The target was large ribosomal subunit protein eL30 from unclassified Candidatus Micrarchaeota.

Target sequence: MVDISKKIRMCAETGKVKFGERDAVKASLLGSAKLIILSSNCRPEAKSDILHNAKISGIPTIIYEGNGYELGSACGVPYVVSAMSVFDAGNSDLVPKEKKKEKE

Starting minibinder sequence: SERERELVEKVRREYGEDAADAARKILRVVRSPFEELSPEEKREVREIAEANPRRHKRLTELARQ

Predicted starting complex, target first:
């Protein structure tokens, strides 16, 4: 989606992120990421491991509608990105926030 | 390292011995390259997360400082 690519770019430019399948596995294990984004062609074994860990850790995940080259381009980097771990969304709206409870 | 020992001791004082043990296992995972982590080390951290997700998140935030 056009909106998601813009949000990814904003997040990569203004937030705190790490690129790489290995960092995503660790972030999902540690529950330290607030969001993990995977390319559509992320290796199946890594994707399964990351999604399993993320479910346990309560980390939302997004499968980007694009391969690693397209995700890398969305992030504004000149290399393949199979996985992006978000630790701070910066000015982007990528990381969902829970609705605040209202007392009335 | 000395910084890590101080963190574990602070966790022990504030949250107890079980939390300190969890912090040690989390620190091992935080500090180690992915390829040096055994399946058991990964499983232990998953189990810690399953047992107490809020504590796990707090400990990992502290470990990353």
């Amino acid at each position: 989606m056009v909106d998601i690519s813009k949000k990814i770019r904003m997040c990569a430019e203004t937030g705190k992120v790490k690129f790489g399948e290995r960092d995503a596995v660790k972030a999902s294990l540690l529950g330290s990421a607030k969001l993990i984004i995977l390319s559509s062609n992320c290796r199946p074994e890594a994707k399964s491991d990351i999604l399993h860990n993320a479910k346990i850790s309560g980390i939302p995940t997004i499968i980007y509608e694009g391969n690693g080259y397209e995700l890398g381009s969305a992030c504004g980097v000149p290399y393949v990105v199979s996985a992006m771990s978000v630790f701070d969304a910066g000015n982007s709206d990528l990381v969902p926030k829970e609705k605040k409870k209202e007392k009335e | 390292s000395e910084r890590e020992r101080e963190l574990v001791e602070k966790v022990r004082r504030e949250y107890g011995e079980d939390a300190a043990d969890a912090a040690r296992k989390i620190l091992r995972v935080v500090r180690s390259p992915f390829e040096e982590l055994s399946p058991e080390e990964k499983r232990e951290v998953r189990e810690i997360a399953e047992a107490n997700p809020r504590r796990h998140k707090r400990l990992t935030e502290l470990a990353r400082q």

Every structure and every judgment of binding here came from computation, not measurement.

Carrying H56F in helix 4, the binder was predicted to bind more weakly than its parent, the starting design. Neither could be placed reliably on the target, so no contact explained the cost of exchanging a polar ring for a nonpolar one. H56 was retained.

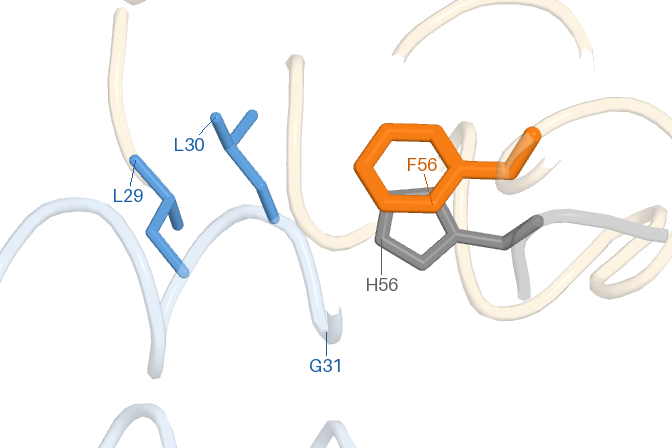
H56F is shown near target L29, L30 and G31, with the old side chain gray, the new one orange and target residues blue. Dashes in these pictures mark polar contacts in a single prediction; the text goes by what most predictions agree on, which may be fewer bonds.

The R46D variant showed reduced predicted binding. This substitution in helix 3 replaced a long, positive side chain with a short, negative one, but both poses were too uncertain to reveal why it mattered. R46 stayed.

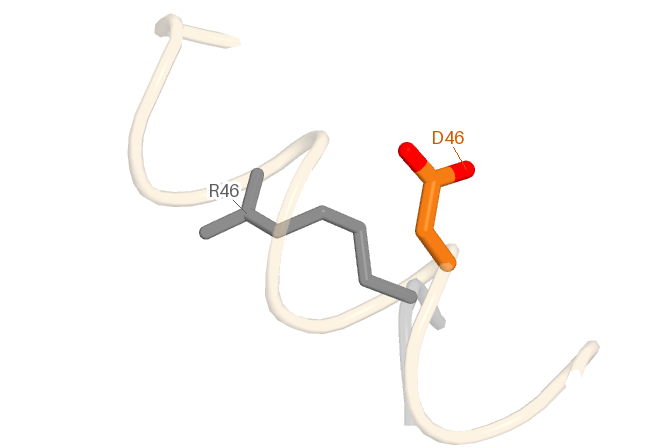
R46D is shown with the old binder laid onto the new pose.

Incorporating K57F in helix 4 was predicted to leave affinity about the same. The binder's position remained unresolved with either the charged lysine or the aromatic phenylalanine, and the substitution was not kept.

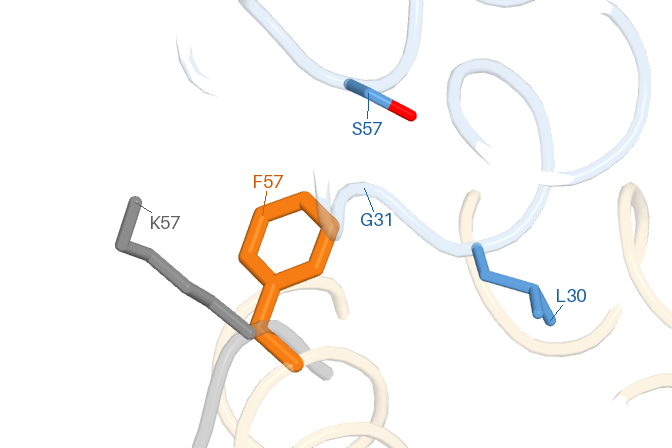
K57F is shown with target L30, G31 and S57.

With T60A, also in helix 4, the design was expected to be a stronger binder than the parent. A well-defined pose emerged, in which A60 rested against target L30. Removing threonine's hydroxyl and branch may have let the helix settle against this nonpolar side chain. The design became the new parent.

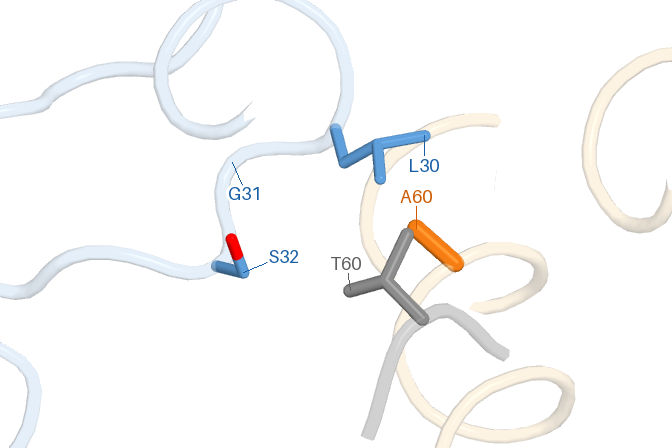
T60A is shown with target L30, G31 and S32.

The A49Y variant showed greatly reduced binding in the prediction. In helix 3, A49 had only grazed target I56, and with tyrosine the pose became uncertain. Such a light contact apparently did not imply room for a large ring, and alanine stayed.

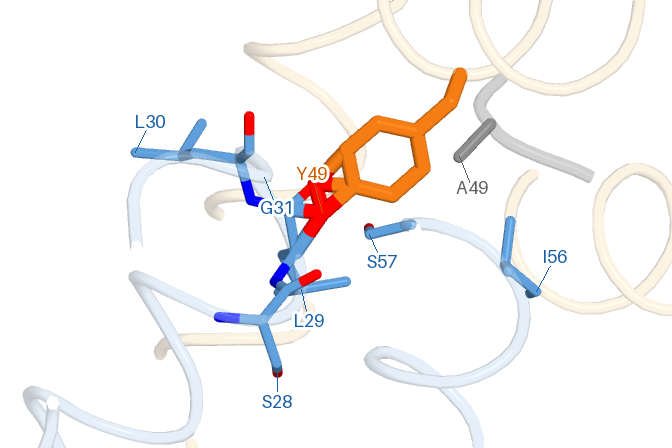
A49Y is shown with target residues including L29, L30 and I56.

Introducing A49W was expected to reduce affinity. Alanine's glancing contact with target I56 again gave way to an unresolved pose. Tryptophan cost less than the smaller tyrosine, so size alone could not explain the results, but neither ring was adopted.

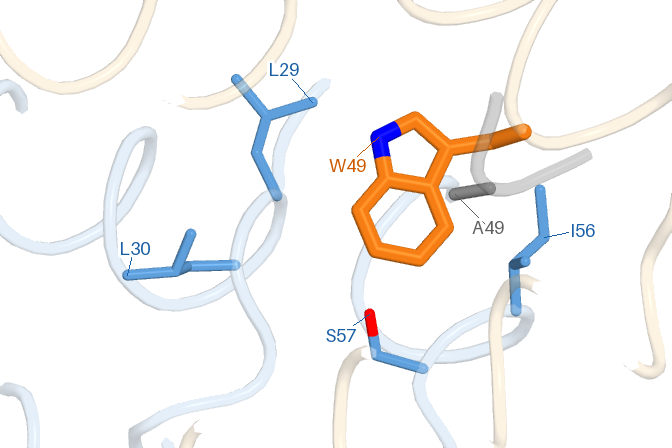
A49W is shown with target L29, L30, I56 and S57.

Carrying A60E, the design was predicted to be a weaker binder than the parent. A60 had packed against target L30, whereas the glutamate design had no dependable placement. Alanine was kept, having outperformed both threonine and glutamate, which suggested that this site suited a small, nonpolar side chain.

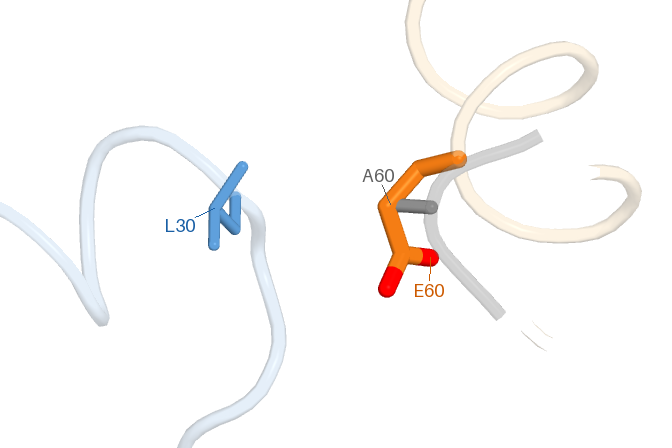
A60E is shown beside target L30.

The R64Y variant showed poorer modelled binding. R64, near the end of helix 4, had lain against target S32, but with tyrosine no reliable pose was found. A rigid ring may have fitted less easily than the flexible arginine. The parent was unchanged.

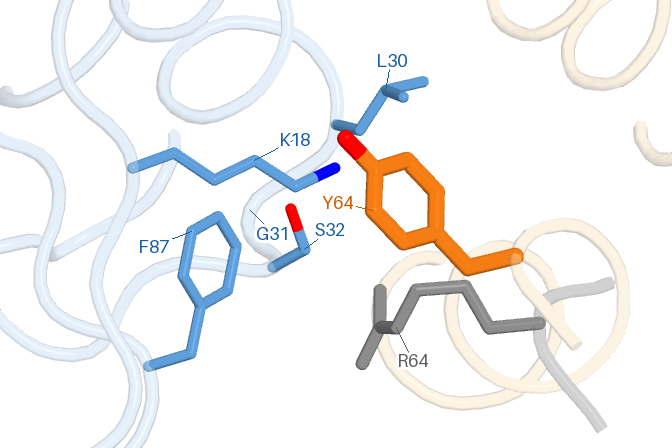
R64Y is shown with target K18, L30, G31, S32 and F87.

Incorporating P53Y was predicted to reduce affinity sharply. P53, at the start of helix 4, had brushed target I56, and its replacement left the pose in doubt. Proline often suits the first turn of a helix, so either lost backbone restraint or added bulk could have been responsible. P53 remained.

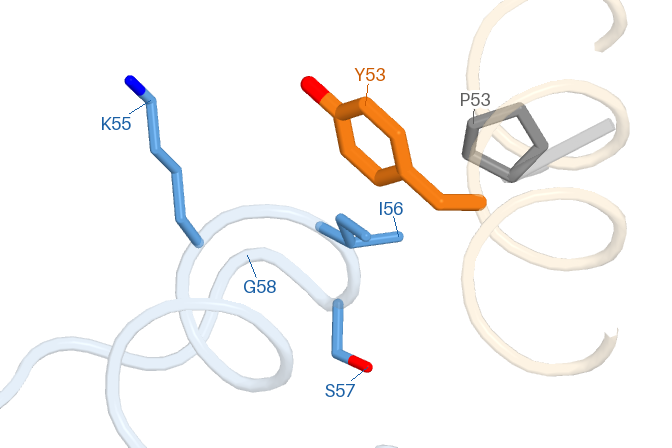
P53Y is shown with target K55, I56, S57 and G58.

Bearing R64L, the binder was computed to bind more strongly than the parent. Where arginine had contacted target S32, leucine packed against target L30. Pairing two aliphatic side chains plausibly buried nonpolar surface, with a better fit than tyrosine had offered. R64L joined T60A in the parent.

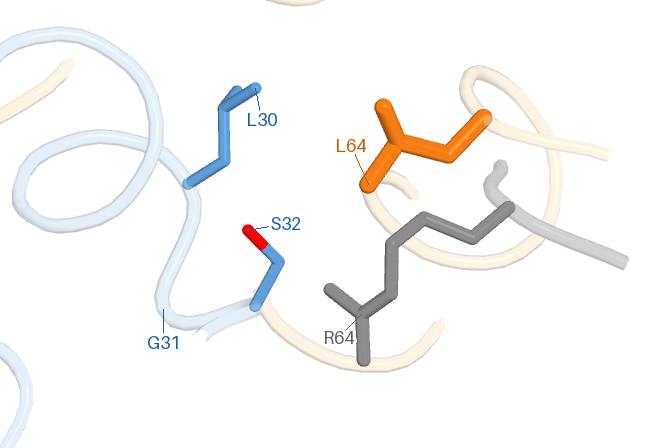
R64L is shown with target L30, G31 and S32.

The R46K variant showed reduced computed binding. R46 had lain against target H52 and I56 and formed a hydrogen bond to target N53, while the lysine design could not be placed with confidence. Since the charge was preserved, arginine's reach and flat, hydrogen-bonding guanidinium group seemed to matter, consistent with the earlier aspartate result. R46 was kept.

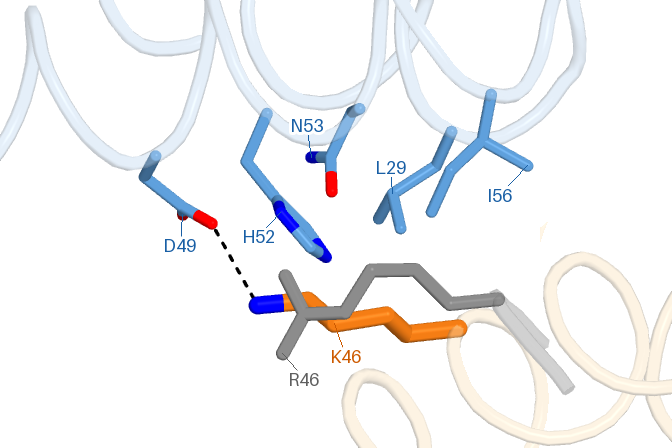
R46K is shown with target L29, D49, H52, N53 and I56.

Introducing S32D in the binder's loop after helix 2 was expected to lower affinity greatly. Binder S32 had made a backbone hydrogen bond to target K26, and aspartate left the pose unresolved. An acid near a lysine might have looked attractive, but it may have disturbed the loop shape supporting that bond. Serine stayed.

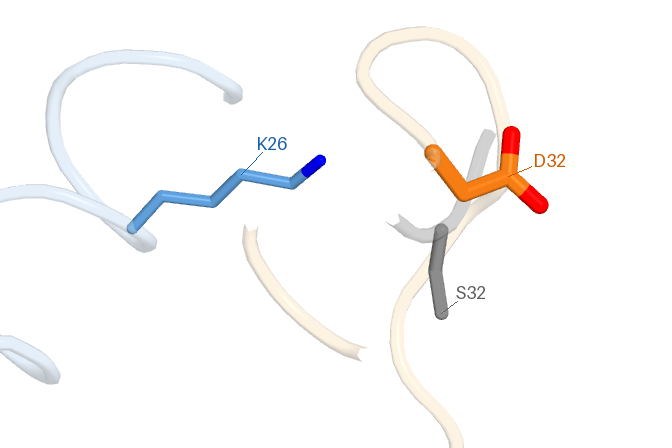
S32D is shown beside target K26.

Carrying I26Y in helix 2, the design was modelled as a weaker binder than the parent. I26 had made only marginal contact with target L30, and tyrosine gave no trustworthy pose. So slight a contact explained little, although the ring might have upset the binder's own packing. The substitution was dropped.

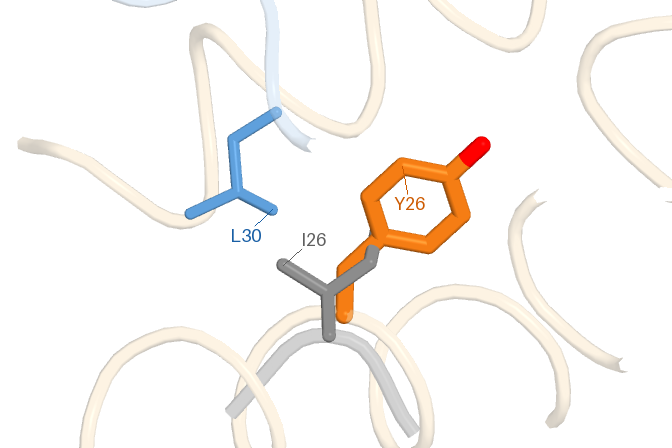
I26Y is shown beside target L30.

The V29I variant showed essentially unchanged predicted binding. Both valine and isoleucine at this helix 2 position sat against target L30. The extra carbon appeared to be tolerated without adding anything useful, and the parent kept V29.

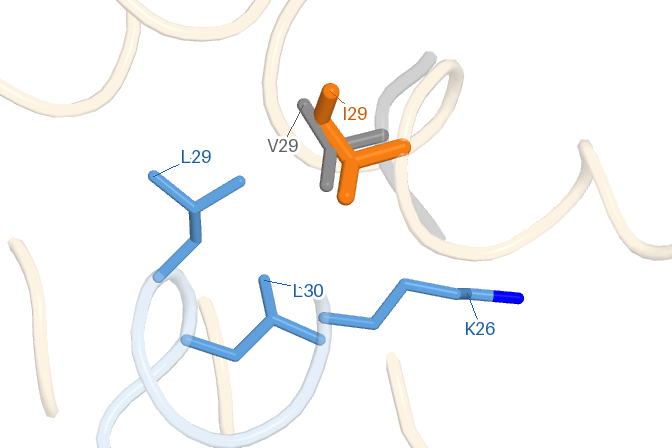
V29I is shown with target K26, L29 and L30.

Incorporating V45L in helix 3 was computed to reduce affinity. V45 had packed against target L29, but the leucine design lacked a reliable pose. Both residues are hydrophobic, so valine's shorter, beta-branched shape was the likely advantage. It was retained.

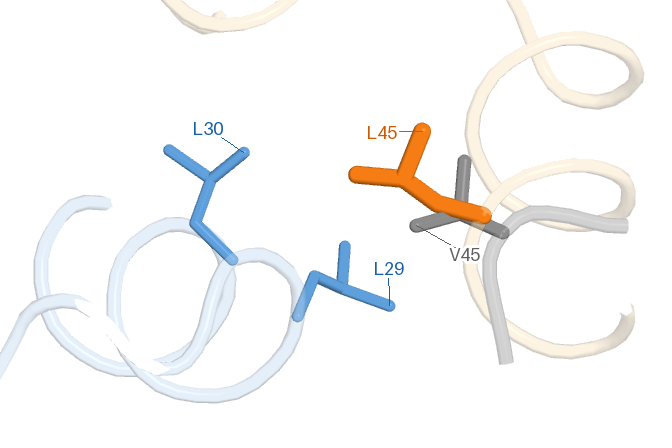
V45L is shown with target L29 and L30.

With H56W, the design was expected to be a far weaker binder than the parent. H56 had formed a hydrogen bond to the backbone of target L29, and tryptophan made the placement uncertain. Together with H56F, this suggested a need for histidine's compact, polar ring, since phenylalanine lacks a side-chain donor and tryptophan carries its donor on a larger frame. H56 stayed.

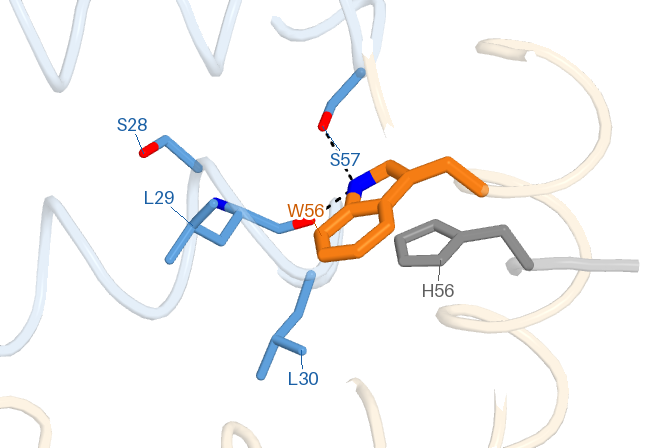
H56W is shown with target S28, L29, L30 and S57.

The L64N variant showed much poorer modelled binding. Leucine's packing against target L30 gave way to an ill-defined pose. Asparagine is fairly close to leucine in size but polar, which supported the inference that this position benefited from aliphatic contact. L64 was kept.

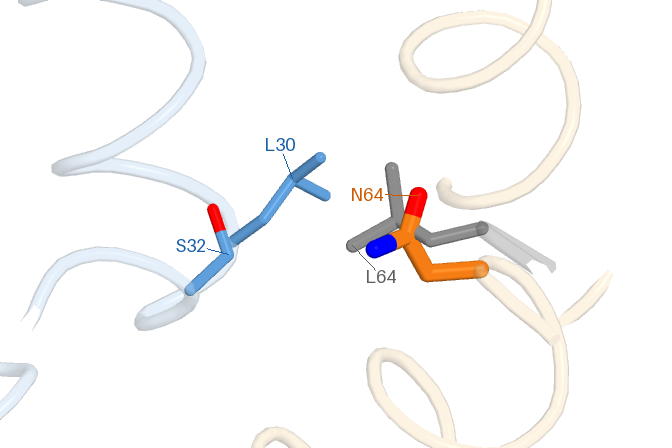
L64N is shown with target L30 and S32.

Introducing F34A in the loop between helices 2 and 3 was predicted to boost affinity greatly. F34 had packed against target R22 alone, whereas A34 met target R22, D23 and K26. Removing the bulky ring may have allowed the loop to sit closer to this charged stretch of target helix. This design became the parent.

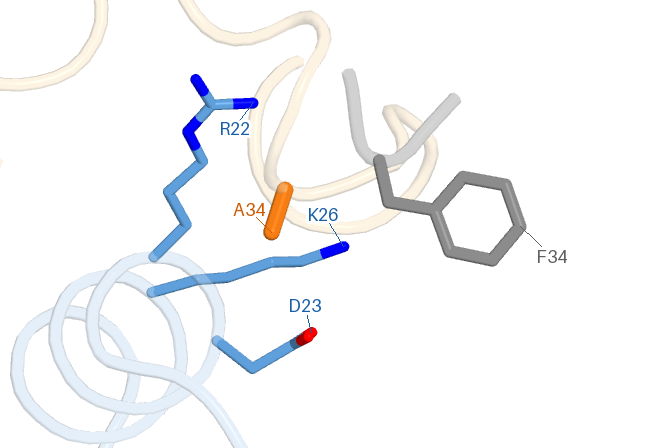
F34A is shown with target R22, D23 and K26, with the old binder laid onto the new pose.

Carrying H56L, the binder was predicted to bind far more weakly than the parent. Histidine's hydrogen bond to the backbone of target L29 was replaced by a faint contact with that residue. Binder R46 gained a hydrogen bond to target N53, which evidently did not compensate. Leucine's side chain cannot form hydrogen bonds, pointing again to the value of the one made by H56. The substitution was rejected.

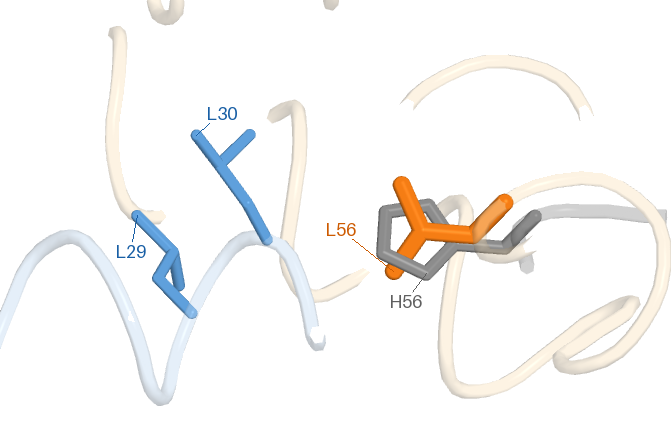
H56L is shown with target L29 and L30, with the old binder laid onto the new pose.

The best design overall combined F34A, T60A and R64L. It had a confidently modelled interface and was predicted to bind far better than the starting design.

Final sequence: SERERELVEKVRREYGEDAADAARKILRVVRSPAEELSPEEKREVREIAEANPRRHKRLAELALQ

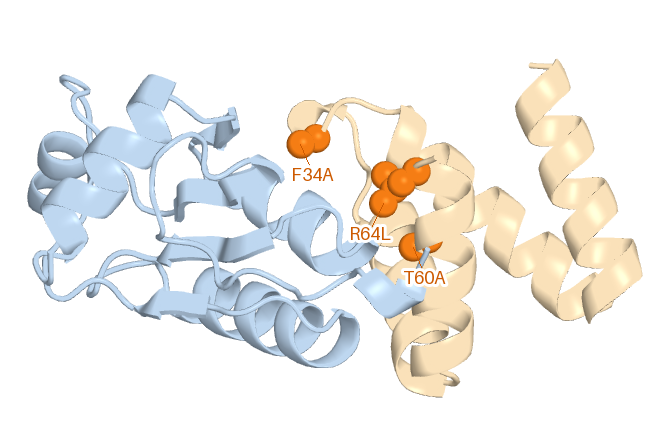
The whole final complex is shown with the target pale blue, the binder pale orange and the side chains that differ from the start as orange spheres.

The predictions favored a binder that covered target L29 and L30 with modestly sized aliphatic side chains. In the final model, binder V29 and V30 met target L30, while binder V45, joined by K42, met target L29. Isoleucine was tolerated at binder position 29, but valine was preferred to leucine at 45. Helix 4 did best with a small alanine at 60 and leucine at 64, although in the final complex L64 lay against target S32 and A60 was no longer among the contacts.

Polar interactions surrounded this patch. Binder V29, V30 and S32 made backbone hydrogen bonds to target K26, against which binder L37 also packed. The binder's small A34 suited the neighboring target R22 and D23, and binder E35 added contact with R22. Binder position 46 called for arginine, which in the final model formed a salt bridge with target D49 and lay against target H52, itself hydrogen-bonded to binder E50. Binder position 56 called for histidine, hydrogen-bonded to the backbone of target L29, with binder P53 resting nearby on target I56.

The predictions disfavored the large aromatic residues tested at binder positions 26, 34, 49, 53 and 64, the acidic ones at 32, 46 and 60, asparagine at 64, and every replacement tried for R46 or H56. They favored compact, nonpolar side chains at 34, 60 and 64, with those two hydrogen-bonding residues left in place.